Designing a minibinder for an Erysipelotrichia phosphoesterase

This site poses a mixed chemical problem: an exposed strand edge with backbone groups to satisfy, hydrophobic side chains to cover, and nearby loops rich in carboxylates and carbonyls. The target is a phosphoesterase from an Erysipelotrichia bacterium, possibly a single domain of it.

Target sequence: MVNYTKIVVMSDSHGYSGNVYFVMDKEKDAHYMFHLGDVCDWPDIFDDLVIIKGNNDYFDLPDKIVTEIAGLRFFLIHSHRQSGFNLKNRLVDLAKENDCDIVLYGHTHMYNDEFVDGIRLLNPGSLYYNRDRSDIGYMIIEIFDDKKYTVTRKFL

Starting binder, 68 residues: ETLYELSILEKRRSGNRVTVYYRVRLVRDDGGRVPVDEEDDRATYDADVSDRTIMRLILRERRRRRRR

Backbone model:
Amino acid sequence: MVNYTKIVVMSDSHGYSGNVYFVMDKEKDAHYMFHLGDVCDWPDIFDDLVIIKGNNDYFDLPDKIVTEIAGLRFFLIHSHRQSGFNLKNRLVDLAKENDCDIVLYGHTHMYNDEFVDGIRLLNPGSLYYNRDRSDIGYMIIEIFDDKKYTVTRKFL
Amino acid sequence: ETLYELSILEKRRSGNRVTVYYRVRLVRDDGGRVPVDEEDDRATYDADVSDRTIMRLILRERRRRRRR
Repeated sequence: MVNYTKIVVMSDSHGYSGNVYFVMDKEKDAHYMFHLGDVCDWPDIFDDLVIIKGNNDYFDLPDKIVTEIAGLRFFLIHSHRQSGFNLKNRLVDLAKENDCDIVLYGHTHMYNDEFVDGIRLLNPGSLYYNRDRSDIGYMIIEIFDDKKYTVTRKFL
Repeated sequence: ETLYELSILEKRRSGNRVTVYYRVRLVRDDGGRVPVDEEDDRATYDADVSDRTIMRLILRERRRRRRR
């Protein structure tokens, strides 16, 4: 049997919780679902969603999560405290300090997928409004045997 | 600011139940290097409970304990 793990990554929905529900229903076969902060709604209305605390969230939520999924180590953060011209370098430093392969981050309202110093930096963009005017969307990470994986941007 | 590191160590199935053995490592950052708090524990769920629900429940329980 080929091993397969599907991860849904979304962020910055800013109270448009209908968009969060739409993604969760559309991708309900996913093994993991992450919201990277600024959900801006009561976290308990989202069953099965792991939520990072953003700068506009006032409930008790994790500020950062490190977890290993299918042999890949993920660092999850909103990134508002790292914001500025050094954002990417600060994210890489955090990943290295925590032995992570991949950083999942939000806050910027800008899709990003790039390698910096061997670390993959992934931002799904916003489920509310993207700064580059692109359609609102989210990200699918699919992990196969031998840590081979793909990253796909999806739009609502 | 708090970092949660979650590692799933083992899952053991018995009938329609699954016991998940896990490690949670907690790092608190209050402007200096704070002690790491690390605990190995286990929890049992119905076997049809999804991986994402298990992760959410473990992290939520650990946050609850921290508040006391």

The binder lays its first strand along the target's Asp63 to Thr67 and sets a helix beside it. Structures and outcomes here all come from computation, not measurement. Each design edits the current lead, initially the starting binder, and is compared with it. Edited residues belong to the binder, and their contact partners to the target.

1. What does Leu6Gln + Arg52Trp do? Leu6 hydrogen-bonds through its backbone to the target's Val66 and Thr67. Arg52, in the helix, bonds to the backbone of Lys28, Ala30 and His31 and rests against Tyr32, Met33 and Asp48. Result: The predicted effect is strongly negative, and the pair is dropped. No reliable binding arrangement emerges, so neither new contacts nor individual blame can be assigned.

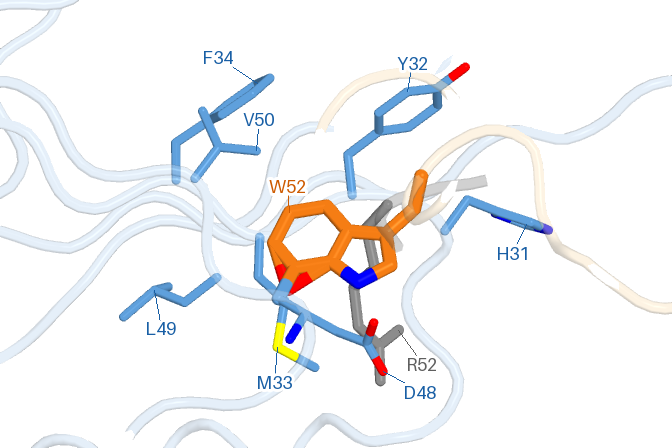
Arg52Trp near the target's His31, Tyr32 and Asp48, with the old side chain gray, the new one orange and target residues blue. Each close-up shows one of several predicted models, with close polar atoms joined by dashes; the text counts only contacts that most of the models share.

2. How does Thr2Asn + Ser50Leu fare? Thr2 makes backbone hydrogen bonds with the target's Asp63 and Lys64, while Ser50, in a loop, only grazes Asp48. Result: The pair is expected to enhance affinity and becomes the current lead. Both positions keep their contacts, while the binder's Asp51 gains contact with His31 and its Thr53 with Asp48. The helix may sit more snugly, though neither edit can be credited alone.

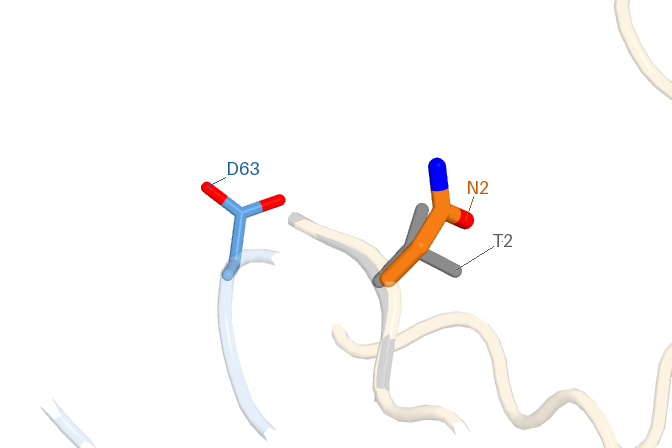
Thr2Asn beside the target's Asp63.

3. What follows from Leu6Tyr + Arg52His? Leu6 pairs with the target strand, and Arg52 reaches the backbone of Lys28, Ala30 and His31. Result: The predicted effect is negative, so the current lead stands. Tyr6 keeps the backbone bonds. His52 bonds to Ala30, His31 and Asp48 but misses Lys28, and the helix loses its newly gained contacts. Histidine's shorter reach may matter, but Tyr6 could also contribute.

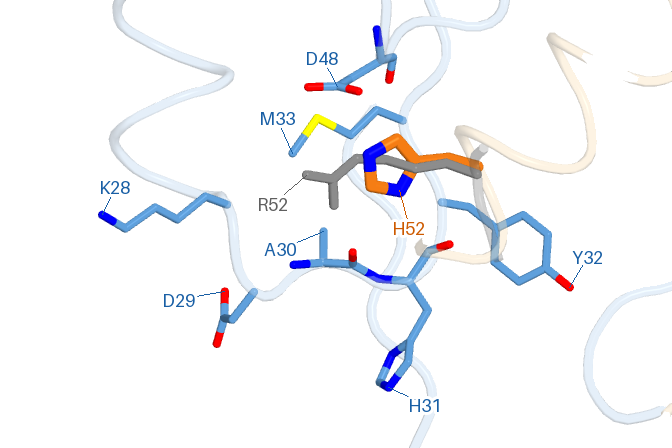
Arg52His with the target's Lys28, Ala30, His31 and Asp48.

4. What happens with Met55Gly + Arg56Asn? Met55 lies against the target's Tyr32, Phe34, Val50 and Thr67. Arg56 bonds to the backbone of Pro43 and Phe46, forms a salt bridge with Asp44 and touches Asp48. Result: These edits are expected to reduce affinity greatly and are discarded. Gly55 only brushes Val50, and Asn56 bonds instead to Asp47's backbone. Lost hydrophobic cover, lost charge and glycine's tendency to weaken helices are all plausible causes.

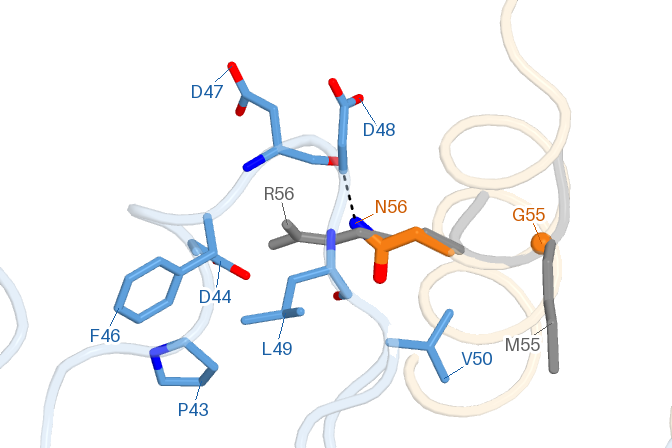
Met55Gly + Arg56Asn near the target's Asp44, Phe46, Asp47 and Val50.

5. How does Asp51Pro compare? Asp51, at the start of the helix, touches the target's His31 and Tyr32. Result: The predicted effect is positive, making this the current lead. Pro51 retains both contacts, while the binder's Arg52 settles against His31 and its Arg63 bonds to Asp60's backbone. Proline often suits a helix's first turn, and its nonpolar ring probably suits these aromatic neighbours better than a carboxylate does.

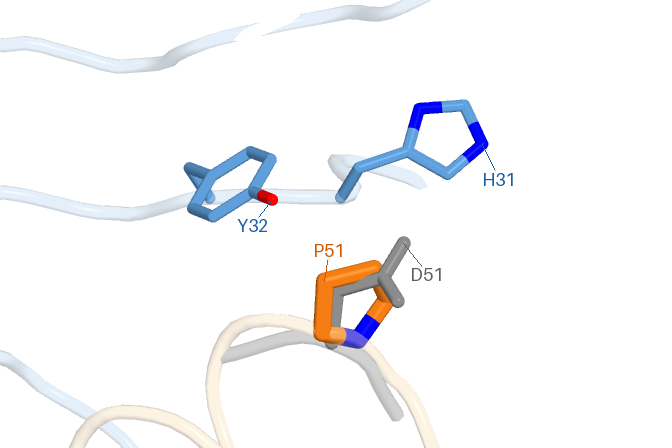
Asp51Pro against the target's His31 and Tyr32.

6. What does Glu1Gln change? Glu1 forms a salt bridge with the target's Arg81 but also lies against the like-charged Asp63. Result: Predicted affinity is essentially unchanged, and the edit is not kept. Gln1 only skims the target's Lys53. The binder's Asn2 loses its backbone bonds, while its Leu3 gains contact with Asp63 and Arg81, and its Tyr4 with Leu61. These gains and losses may cancel.

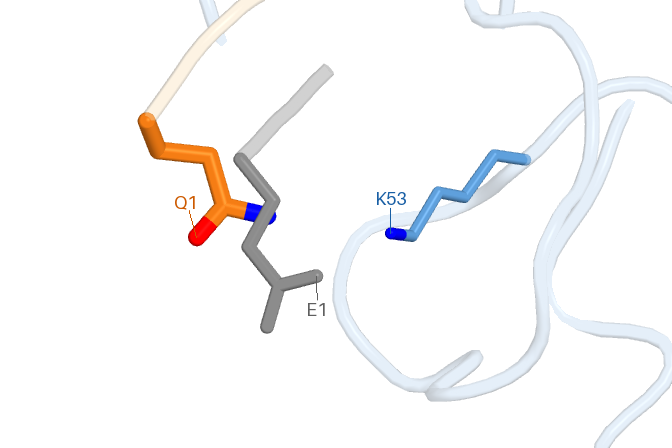
Glu1Gln near the target's Lys53, with the old binder overlaid on the new pose.

7. What is the effect of Asn2Asp? Asn2 uses its backbone to bond with the target's Asp63 and Lys64. Result: The predicted effect is neutral, and Asn2 stays. Asp2 makes the same bonds despite bringing a negative charge near Asp63. This position seems to work mainly through its backbone.

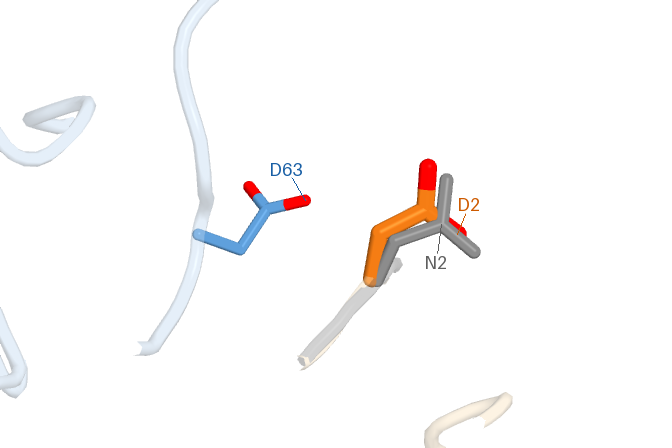
Asn2Asp beside the target's Asp63.

8. How does Arg33Tyr + Arg52Phe perform? Arg33 sits in a loop without lasting target contact. Arg52 bonds to the target's Lys28, Ala30 and His31 backbone and touches His31, Tyr32, Met33 and Asp48. Result: A large reduction in affinity is expected, and both edits are dropped. Tyr33 stays clear of the target. Phe52 touches His31, Tyr32 and Asp48 but makes no hydrogen bonds. Their loss is the likelier cause, although the edits are not separated.

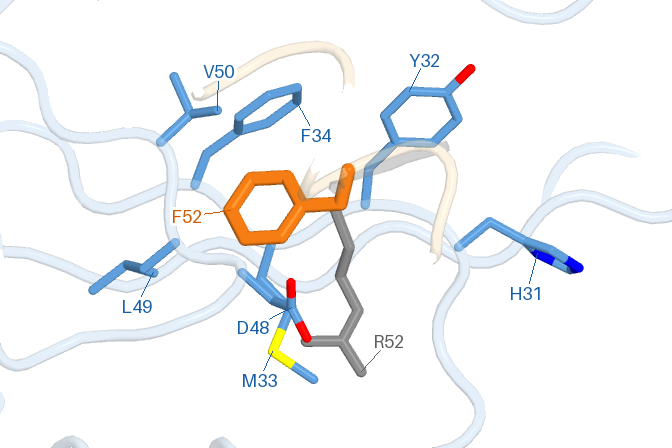
Arg52Phe near the target's His31, Tyr32, Met33 and Asp48.

9. What about Arg33Thr? Arg33 has no regular partner on the target. Result: No clear change in affinity is predicted, so the current lead remains. Thr33 finds no partner either, which probably explains the tolerance. Some contacts with the target's Asp63 pass from the binder's first two residues to Leu3, without evident cost.

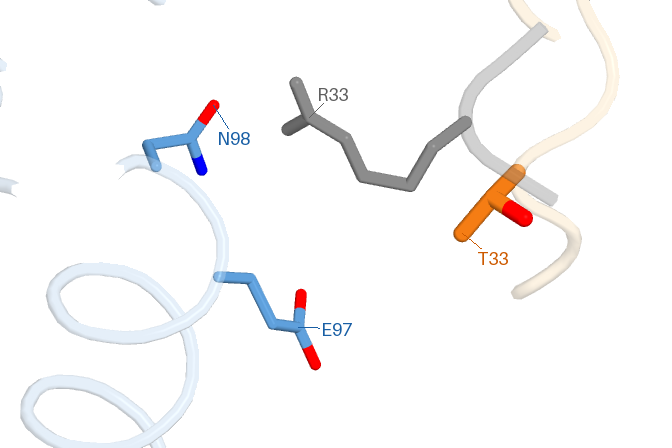
Arg33Thr with the target's Glu97 and Asn98.

10. What comes of Thr53Ser? Thr53, in the helix, both hydrogen-bonds to and leans on the target's Asp48. Result: This edit is expected to reduce affinity and is set aside. Ser53 keeps the bond but loses the close fit. The binder's Met55 also loses contact with Ile65, and its Arg56 the salt bridge to Asp44. Threonine's methyl group may help seat the helix.

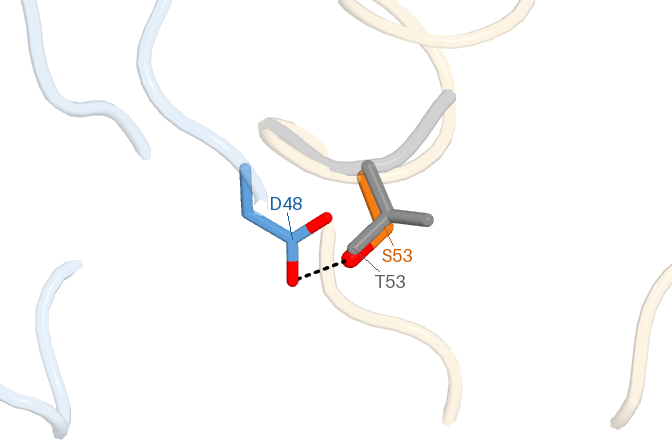
Thr53Ser beside the target's Asp48.

11. What does Tyr4Asp + Pro51Asn bring? Tyr4 covers the target's Pro62 and pairs with the backbone of Lys64 and Val66, while Pro51 meets His31 and Tyr32. Result: The predicted effect is sharply negative, and neither edit is retained. Asp4 keeps the pairing but leaves Pro62. Asn51 gains a hydrogen bond to Tyr32 but loses His31, and the binder's Asn2 loses backbone pairing. Replacing either ring with a small polar group could be costly.

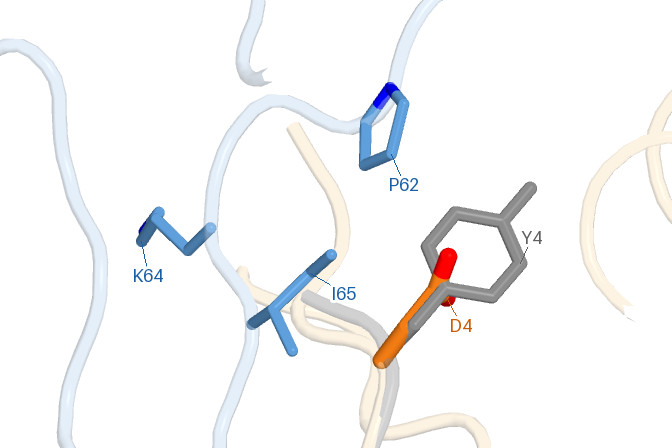
Tyr4Asp near the target's Pro62, Lys64 and Ile65.

12. How does Glu1Met fare? Glu1 touches the target's Asp63 and forms a salt bridge with Arg81. Result: Affinity is expected to fall steeply, so Glu1 stays. Met1 makes no lasting contact. Glutamine also gave up the salt bridge without a predicted penalty, so that loss alone is not the explanation. A polar residue may suit this end better, or methionine may simply lack the compensating contacts seen with glutamine.

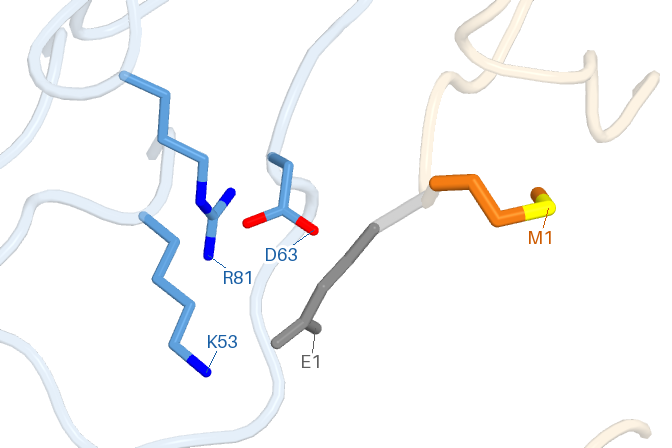
Glu1Met with the target's Lys53, Asp63 and Arg81.

13. What happens with Arg56Lys? Arg56 bonds to the backbone of the target's Pro43 and Phe46, forms a salt bridge with Asp44 and touches Asp48. Result: The edit is expected to enhance affinity and joins the current lead. Lys56 bonds to the backbone of Phe46 and Leu49 and still touches Asp48, but gives up the salt bridge. Its compact charged tip may fit among these carbonyls better than arginine's broad one.

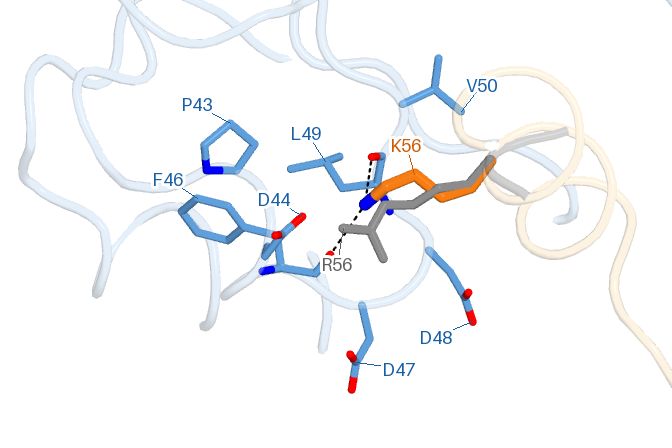
Arg56Lys among the target's Asp44, Phe46, Asp48 and Leu49.

14. What does Arg33Glu + Thr44Val do? Neither Arg33 in its loop nor Thr44 in the binder's third strand contacts the target consistently. Result: The predicted effect is positive, and both edits are carried forward. The new residues also stay off the target, so contacts do not explain the gain. An effect on the binder's own fold or charge is possible.

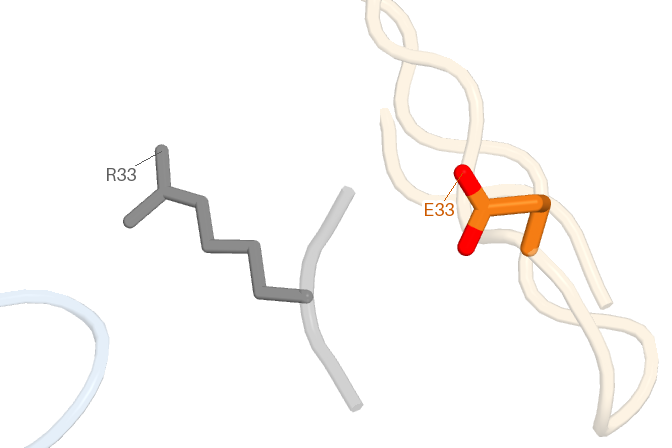
Arg33Glu with the old binder overlaid on the new pose and no target residue close enough to draw.

15. What follows from Leu3Glu + Ser14Arg? Leu3 nestles against the target's Lys64, Val66 and Phe75, while Ser14 has no lasting contact. Result: The pair is expected to reduce affinity substantially and is rejected. The binder shifts, with Glu3 touching Asp63 and forming a salt bridge with Arg81, while Glu1 loses contacts. Arg14 finds no partner. Lost hydrophobic contact at position 3 is the likely cause.

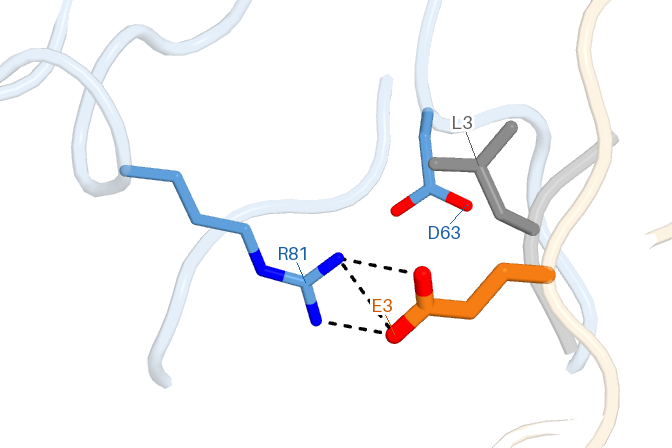
Leu3Glu near the target's Asp63 and Arg81, with the old binder overlaid on the new pose.

16. What does Leu3Glu do alone? Leu3 again starts against the target's Lys64, Val66 and Phe75. Result: The predicted effect is strongly negative, and Leu3 stays. The binder shifts again, and Glu3 forms salt bridges with Lys64 and Arg81, much as Glu1 did in the starting binder. This edit alone therefore suffices for a large predicted loss. A carboxylate probably suits the hydrophobic patch so poorly that the strand slides out of register.

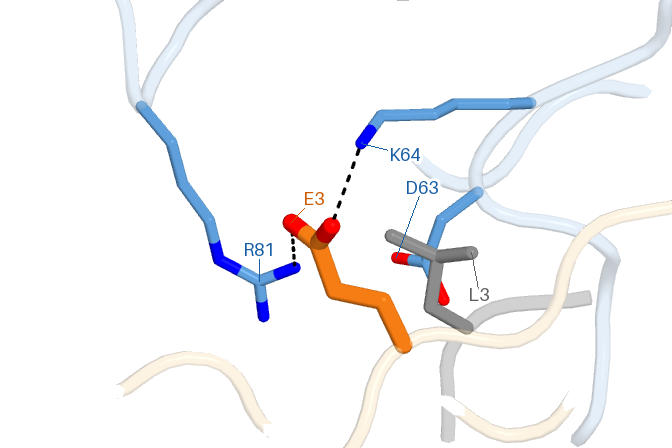
Leu3Glu near the target's Asp63, Lys64 and Arg81, with the old binder overlaid on the new pose.

The best overall is design 14, carrying Thr2Asn + Arg33Glu + Thr44Val + Ser50Leu + Asp51Pro + Arg56Lys. Its interface is confidently modelled, and its predicted binding is far stronger than the starting binder's.

Final sequence: ENLYELSILEKRRSGNRVTVYYRVRLVRDDGGEVPVDEEDDRAVYDADVLPRTIMKLILRERRRRRRR

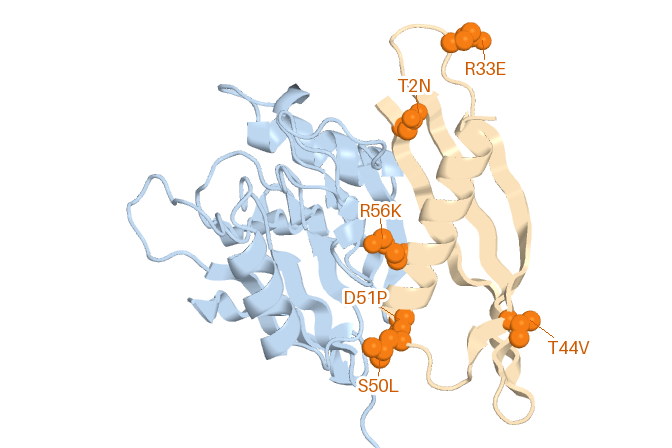
The final complex, with the target pale blue, the binder pale orange and side chains that differ from the start as orange spheres.

Along the binder's first strand, the predictions favor backbone pairing with the target's Asp63 to Thr67, supported by a hydrophobic Leu3 over Val66 and Phe75. Position 2 accepts asparagine or aspartate, and position 1 glutamate or glutamine. Tyr4 over Pro62 also looks useful, though it was never edited alone.

In the helix, they favor Pro51 against the target's His31 and Tyr32, Thr53 against Asp48, and Lys56 among the loop carbonyls. Paired edits suggest keeping the long hydrogen-bond donor Arg52 and the hydrophobic Met55. The binder's Arg66 and Arg67 form salt bridges with the target's Asp60, but their value is untested.

The predictions disfavor glutamate at binder position 3, methionine at 1 and serine at 53. With less certainty, they also count against aromatic residues at 52 and against shrinking 55 and 56 together.